The target is a ThiS family protein from Alphaproteobacteria, or possibly one domain of it. The site is a surface of strands and loops with a little helix, running out toward the C-terminal tail, and the binder is an antibody Fv.

Target: MVEVHLWSGLRSLAGGCEVVSVEARDTGEMLRALVRAHPELQAPIDAGVSVAIDGRVIASGLTEPIPEGAEVYLMQRLRGG

Starting Fv: VH: QVQLKESGPGLVAPSQSLSITCTVSGFSLTTRLINWVRQPPGKGLEWLGMIRGSGSTSYNSALKSRLSISKDNSKSQVFLKMNSLHTDDTARYYCARNYHLALDYWGQGTTLTVSS VL: DIQMTQSPASLSASVGETVTITCRASGNIYDILAWYQQKQGKSPQLLVYYANSLADGVPSRFSGSGSGTQYSLKINSLQPEDFGSYYCQHGYEMPWTFGGGTKLEIK

Predicted structure:
């Protein structure tokens, strides 16, 4: 079980939740599980999000392991201009 | 109610060791990162390191040979230990909670004076 | 290490004015930039995280902006309680580093 903290701009797309709990062992599973729980997150995830795990920014990829009890953040990727 | 509070010795002689305790409430240390930051008198802020819910740590490389961060989850306490103190270590020491790679809640800080 | 260069180092302004404080990072920090207010003798308080997201309870007269290596904190309609020191901080990579601070004095 992973508790995913949502950036404030994403919360309305997750029923107002600040934290969403999902079953995931890596970042790809996490993102897919978030969309299954809250389908409206698909659009911002497709547009690009940043992930932080235990105080480290994950540069890229969908295969980064998520340890048990990790503190995970889903953040807005770059806004244009 | 999220709260953090530091307690430490206040005054310590050079070459001795420092131990500061951060006591937290309103959240669990098993899922939230705690950071340590210090501020010398009249100066800016310096990040010292962090401890994760798992207990793993990361340290500022400038200080890592002298620093140790540990915790006791059941007592809701995080510990900062620093060896081989110098007068330049005189500062106010804070613990703070991670939030989106920033620090949303800070303790009031505890002042350490290193003086012979 | 990524260094944060904050300007100005000090600033005087009157109540009701708008002020802007800037931070430059020595490398791209990808919007992972926070702003803090610290009043004399007190702990820092988070104002902005992720470059432009206002922390809970922070008045809307505060706003953050910027991208890449250039970031700003804007305070509209300055109030007497806004005096103090302001710091930026990046969390993109370790060590996390802070700007040198801006002391804001109200005339």
């Amino acid at each position: 079980m992973v508790e995913v903290h949502l950036w404030s701009g994403l919360r309305s797309l997750a029923g107002g939740c600040e934290v969403v709990s999902v079953e995931a062992r890596d970042t790809g599973e996490m993102l897919r599980a978030l969309v299954r729980a809250h389908p409206e997150l698909q659009a911002p995830i497709d547009a690009g999000v940043s992930v932080a795990i235990d105080g480290r920014v994950i540069a890229s990829g969908l295969t980064e392991p998520i340890p048990e009890g990790a503190e995970v953040y889903l953040m807005q990727r770059l806004r244009g201009g | 109610q999220v709260q953090l509070k530091e307690s430490g010795p206040g005054l310590v002689a050079p070459s001795q060791s420092l131990s500061i305790t951060c006591t937290v409430s309103g959240f669990s240390l098993t899922t939230r990162l705690i950071n340590w930051v210090r501020q010398p008198p009249g100066k800016g802020l310096e990040w010292l390191g962090m401890i994760r819910g798992s207990g793993s740590t990361s340290y500022n490389s400038a200080l890592k040979s002298r620093l140790s961060i540990s915790k006791d989850n059941s007592k809701s306490q995080v510990f900062l230990k620093m060896n081989s103190l110098h007068t330049d270590d005189t500062a106010r020491y804070y613990c703070a909670r991670n939030y989106h790679l920033a620090l949303d809640y800070w303790g009031q800080g505890t002042t350490l004076t290193v003086s012979s | 290490d990524i260094q944060m260069t904050q300007s100005p180092a000090s600033l005087s302004a009157s109540v009701g004015e708008t002020v802007t404080i800037t931070c430059r990072a020595s490398g791209n920090i990808y919007d992972i930039l926070a702003w803090y207010q610290q009043k004399q003798g007190k702990s820092p308080q988070l104002l902005v995280y992720y470059a432009n997201s206002l922390a809970d309870g922070v008045p809307s007269r505060f706003s953050g902006s910027g991208s890449g290596t250039q970031y700003s904190l804007k305070i509209n309609s300055l109030q007497p309680e806004d005096f103090g020191s302001y710091y930026c901080q990046h969390g993109y990579e370790m060590p996390w580093t802070f700007g040198g601070g801006t002391k804001l004095e109200i005339k």

Heavy and light chain residues carry H: and L:, and target residues have no prefix. Numbering runs sequentially along each chain, not by an antibody scheme. Every structure and binding outcome here is computed, and none is measured. Each mutant is built on and compared with the template, the best design so far.

## Mutant 1: H:N98L

Honestly, the H:N98L mutant looks like a big step backward in predicted binding. H:N98, in CDR-H3, hydrogen-bonds to the target's E71, whereas the leucine version cannot be placed on the target with confidence. Leucine is similar in size but has no donor, so I suspect it leaves the carboxylate short of a partner.

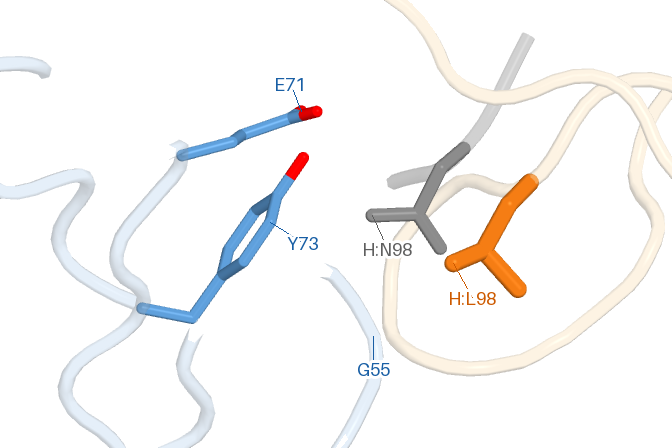
H:N98L near G55, E71 and Y73, with the old side chain gray, the new one orange and the target's residues blue. Each close-up shows one of several predicted models, with close polar atoms joined by dashes; the text counts only contacts that most of the models share.

## Mutant 2: H:Y99N/H:L101M

Relative to the template, H:Y99N/H:L101M is predicted to bind worse. Both positions are in CDR-H3. The tyrosine hydrogen-bonds to R11, while the shorter asparagine only grazes Y73. Methionine keeps the leucine's packing on A52 and M75 but misses G55, as H:M50 now does too. Either replacement could be responsible.

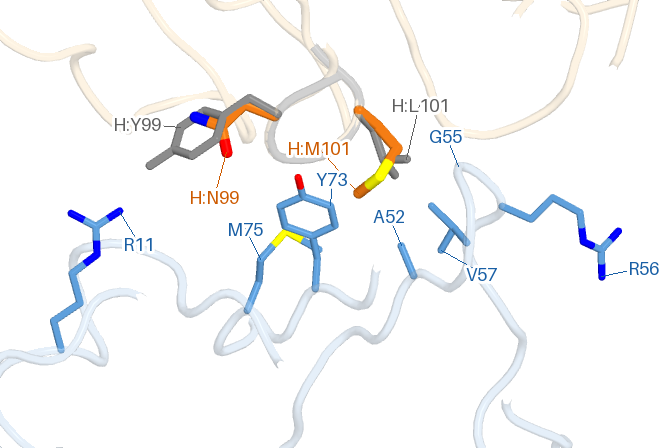
H:Y99N/H:L101M with R11, A52, G55, Y73 and M75.

## Mutant 3: H:R52A/L:Y50F

Under H:R52A/L:Y50F, the interface is predicted to weaken. In CDR-H2, alanine still touches D54 but gives up the arginine's hydrogen bond to that residue's backbone. In CDR-L2, phenylalanine packs on W7, M75 and Q76 as tyrosine does, without bonding to the Q76 backbone. G55 gains L:M94 and loses H:M50. The missing hydrogen bonds may outweigh any relief from removing a positive charge beside R56.

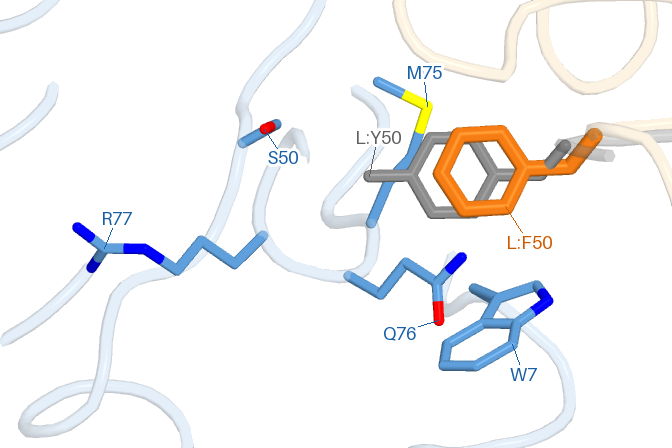
L:Y50F with W7, M75 and Q76.

## Mutant 4: H:R32P/H:S58R

Once H:R32P/H:S58R is introduced, the Fv is modelled as a much weaker binder, with no reliable docking. In the template, H:R32 of CDR-H1 lies against H5, forms a salt bridge with E71 and hydrogen-bonds to Y73, while H:S58 of CDR-H2 hydrogen-bonds to R56. Proline cannot supply the arginine's polar contacts, and the new arginine would face a like charge. Both are plausible liabilities.

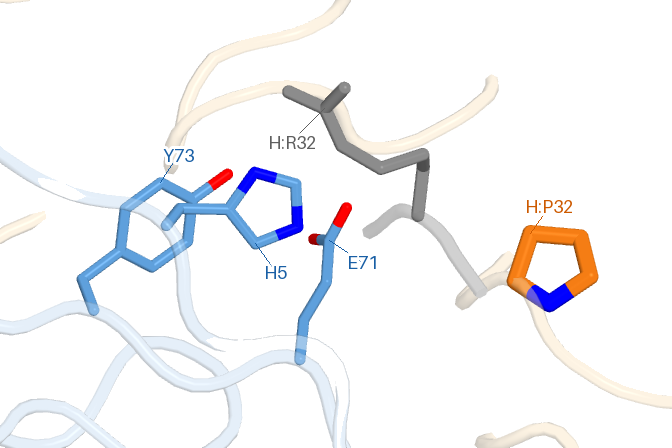
H:R32P with H5, E71 and Y73.

## Mutant 5: H:R52A/L:Y50W

Carrying H:R52A/L:Y50W, the modelled complex appears less stable than the template. Tryptophan covers W7, M75 and Q76, and L:M94 again reaches G55, but the hydrogen bonds to the D54 and Q76 backbones are gone. A bigger ring does not rescue the pair. Since H:R52A accompanies both aromatic replacements, I cannot separate its cost from theirs.

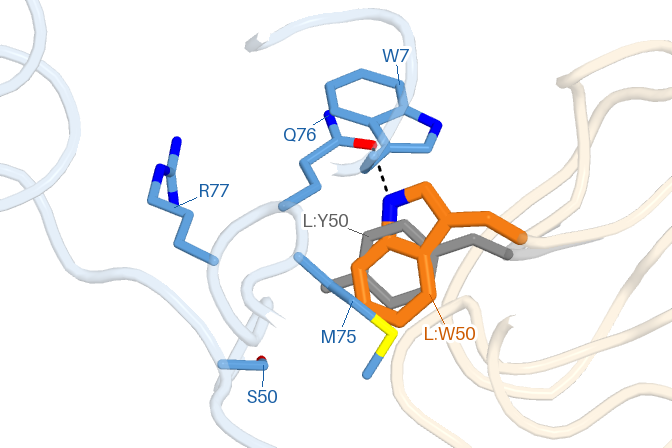
L:Y50W with W7, M75 and Q76.

## Mutant 6: H:L33N

The H:L33N mutant honestly looks like a major setback in the prediction. H:L33, in CDR-H1, packs against D54 and E71 and hydrogen-bonds to E71 through its backbone. With asparagine, no trustworthy pose emerges. Acidic neighbours might seem to invite a polar side chain, but the leucine's shape and nonpolar surface apparently matter more.

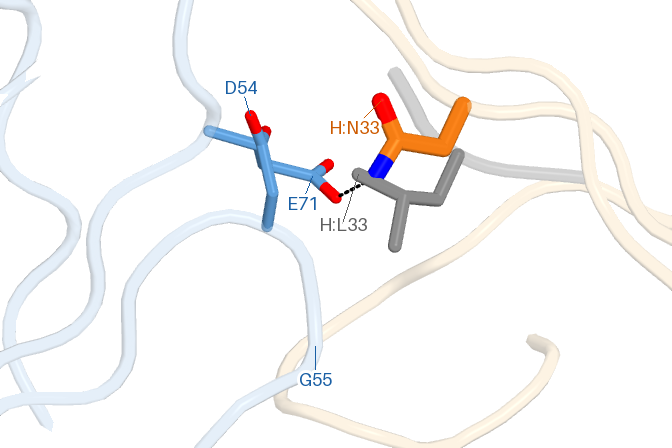
H:L33N with D54, G55 and E71.

## Mutant 7: H:L33Y

Relative to the template, H:L33Y is expected to bind far worse. The leucine's seat against D54 and E71 gives way to an uncertain placement of the whole Fv. Tyrosine offers plenty of surface but is longer and flatter. Taken with asparagine, this suggests a space that suits a compact aliphatic side chain.

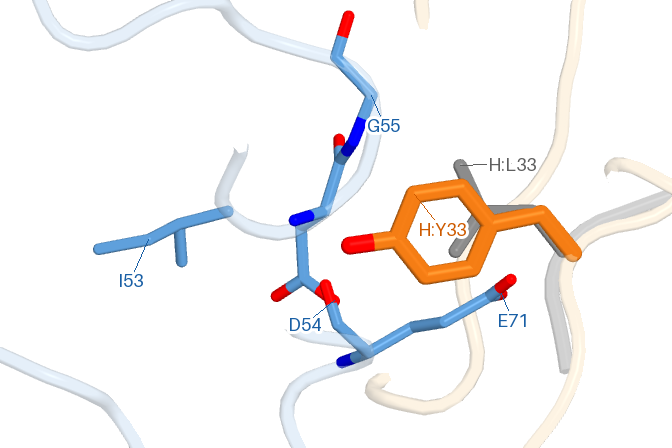
H:L33Y laid onto the template's pose, with I53, D54, G55 and E71.

## Mutant 8: L:G91K

Under L:G91K, the predicted interface becomes much weaker. This CDR-L3 glycine only brushes V57, yet the lysine mutant has no dependable pose. So marginal a contact does not explain the result. Lysine may crowd the neighbouring loops or disturb a backbone shape that needs glycine.

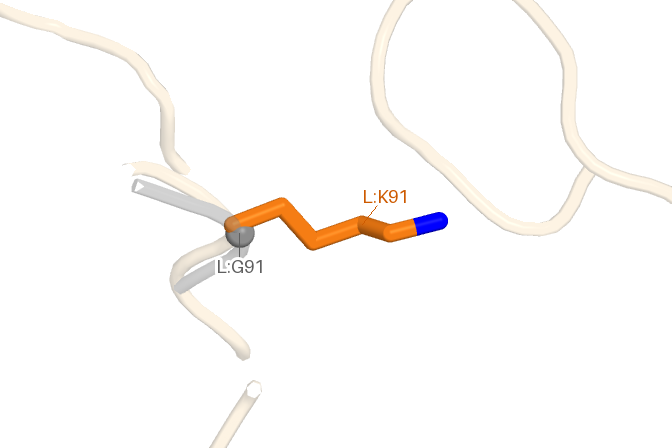
L:G91K laid onto the template's pose, with no target residue close enough to be drawn.

## Mutant 9: H:R32G/H:Y99K

Once H:R32G/H:Y99K is introduced, the Fv is expected to be a far weaker binder, and its position on the target is unresolved. Glycine removes the side chain that engages H5, E71 and Y73. Lysine puts a positive charge where tyrosine bonds to R11. The damage could come from either or both.

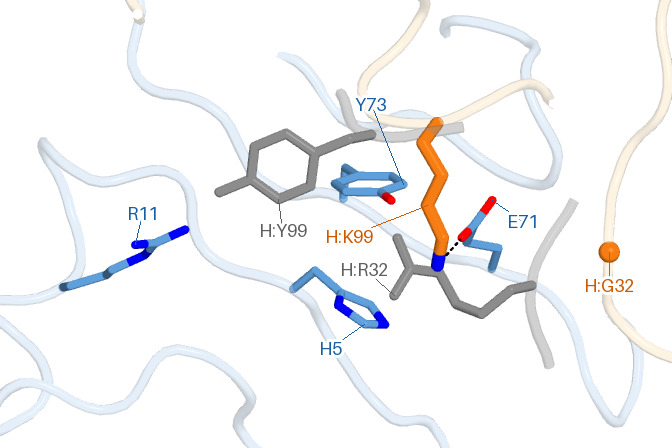
H:R32G/H:Y99K with H5, R11, E71 and Y73.

## Mutant 10: H:R32Y

Carrying H:R32Y, the predicted complex appears less stable than the template. Tyrosine only skims H5 and E71, losing the salt bridge to E71 and the hydrogen bond to Y73. Elsewhere H:Y99 picks up a hydrogen bond to E18, L:D56 moves away from that residue, and H:M50 leaves G55. This replacement tests the position alone, and suggests that bulk cannot stand in for arginine's charge and reach.

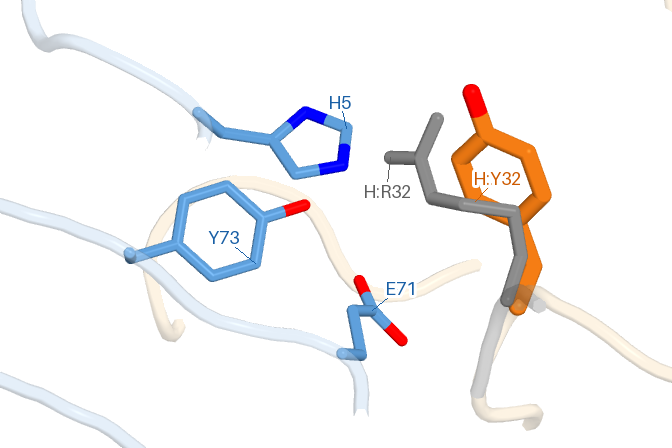
H:R32Y with H5, E71 and Y73.

## Mutant 11: H:L33K/H:L101T

Frankly, the H:L33K/H:L101T mutant looks like a large step backward in computed binding, with no convincing pose. Lysine might be expected to suit D54 and E71, but it discards the leucine's branched shape. Threonine is shorter and more polar than the leucine lying on A52, G55 and M75. The result fits the other H:L33 mutants, though threonine may share the blame.

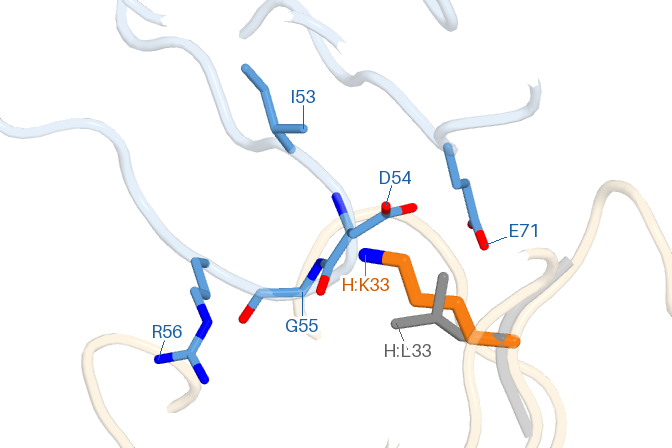
H:L33K laid onto the template's pose, with D54, G55, R56 and E71.

## Mutant 12: H:S58D/L:S53T

Relative to the template, H:S58D/L:S53T is predicted to bind better. Aspartate turns the serine's hydrogen bond with R56 into a salt bridge. In CDR-L2, threonine keeps the hydrogen bond to W7 and adds packing against it, presumably through its methyl group. L:D56 also draws away from the like-charged E18. Either replacement could account for the gain, and both go into the new template.

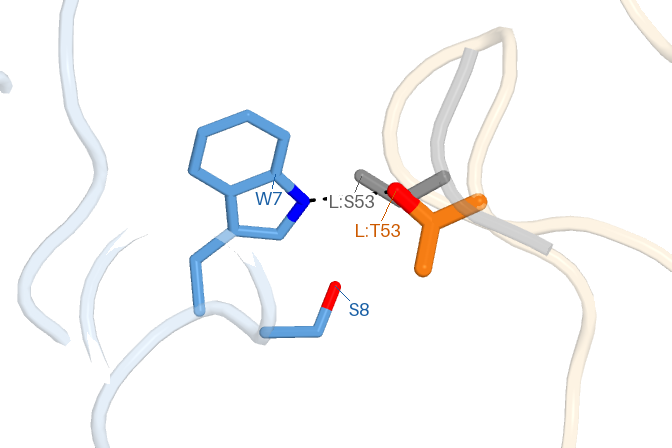
L:S53T with W7 and S8.

## Mutant 13: L:Y50E

Under L:Y50E, the interface is predicted to strengthen. In the current template the tyrosine packs on W7, M75 and L78 and bonds to the Q76 backbone. Glutamate keeps that bond but packs only on M75. L:T53 loses W7 and L:D56 returns toward E18, while in CDR-L1, L:Y30 reaches G80 and L:I32 reaches L78.

The contacts give no clean explanation, though removing the ring may let the target's tail settle against the light chain. Unlike phenylalanine and tryptophan, glutamate preserves the Q76 bond, but those mutants also carry H:R52A. L:Y50E joins the template.

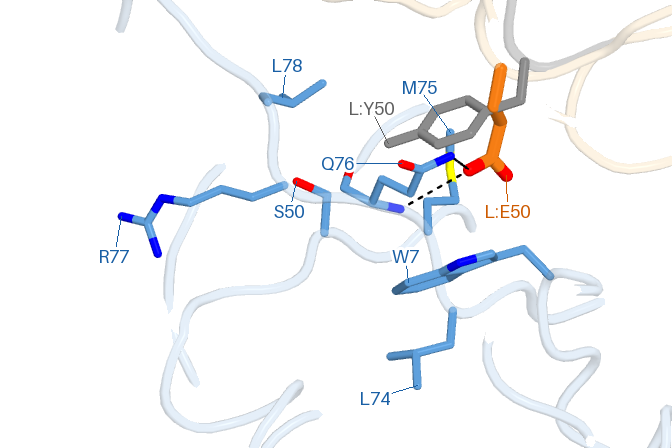
L:Y50E with W7, M75, Q76 and L78.

## Mutant 14: H:R32H/H:Y99K

Once H:R32H/H:Y99K is introduced, the Fv becomes a weaker binder in the model. Histidine makes no lasting contact where arginine holds E71 and Y73. Lysine loses the tyrosine's bond to R11 and merely grazes E71 and Y73. The pose shifts, and H:L33 and H:N98 both let go of E71. New contacts, from the H:H100 backbone to Y73, L:Y30 to R77 and L:I32 to W7, apparently fail to compensate. I read this as the E71 network unravelling, without assigning it to either replacement.

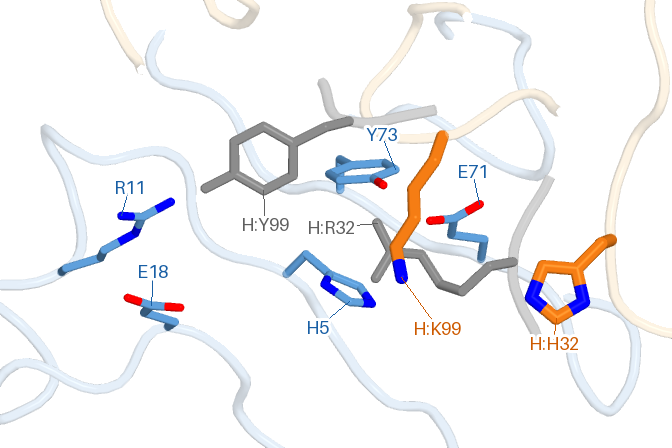
H:R32H/H:Y99K with H5, R11, E71 and Y73.

## Mutant 15: H:H100F

Carrying H:H100F, the modelled complex appears more stable than the template. This CDR-H3 histidine packs on W7 and Y73 and hydrogen-bonds to the L6 backbone. Phenylalanine forfeits the bond but spreads across H5, L6, W7, Y73 and M75. On this largely aromatic and nonpolar patch, a more hydrophobic ring seems worth the trade, and the replacement is kept.

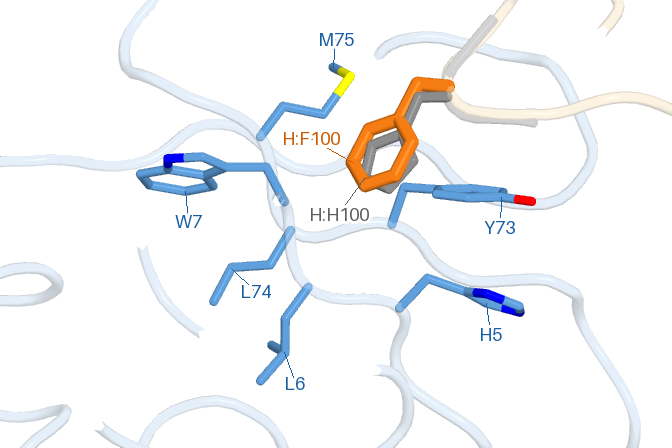
H:H100F with H5, L6, W7, Y73 and M75.

## The resulting design

The best design overall carries H:S58D/H:H100F/L:Y50E/L:S53T. It is predicted to bind far better than the starting Fv, with a confidently modelled interface.

Final Fv: VH: QVQLKESGPGLVAPSQSLSITCTVSGFSLTTRLINWVRQPPGKGLEWLGMIRGSGSTDYNSALKSRLSISKDNSKSQVFLKMNSLHTDDTARYYCARNYFLALDYWGQGTTLTVSS VL: DIQMTQSPASLSASVGETVTITCRASGNIYDILAWYQQKQGKSPQLLVYEANTLADGVPSRFSGSGSGTQYSLKINSLQPEDFGSYYCQHGYEMPWTFGGGTKLEIK

In this model L:T53 hydrogen-bonds to Q76 instead of W7. Unchanged residues also find partners, with salt bridges from L:D31 to R79 and from L:D56 to R11, although L:D56 remains near E18.

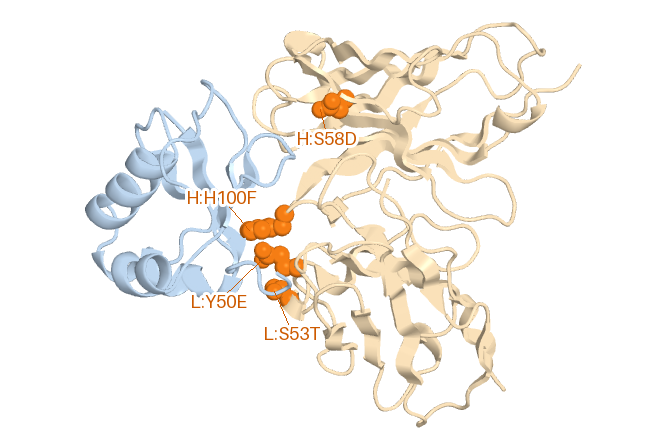
The whole final complex, with the target pale blue, the binder pale orange and the side chains that differ from the start as orange spheres.

## What the target wants

The predictions favor an intact network around E71: arginine at H:32 for the salt bridge and the bond to Y73, a compact leucine at H:33, and asparagine's hydrogen-bonding amide at H:98. Nearby, they favor phenylalanine at H:100, lying across the W7, Y73 and M75 patch.

On the light chain, they favor glutamate over tyrosine at L:50, with the bond to the Q76 backbone preserved. Aspartate at H:58, facing R56, and threonine at L:53 are favored as a pair. H:R52 on the D54 backbone, H:Y99 on R11 and H:L101 on A52, G55 and M75 look worth keeping, although each is replaced only in combination.

The models argue against giving up the arginine at H:32, a polar or bulky residue at H:33, leucine in place of the donor at H:98, and lysine in place of the glycine at L:91. More tentatively, they discourage adding positive charge opposite R56 or R11.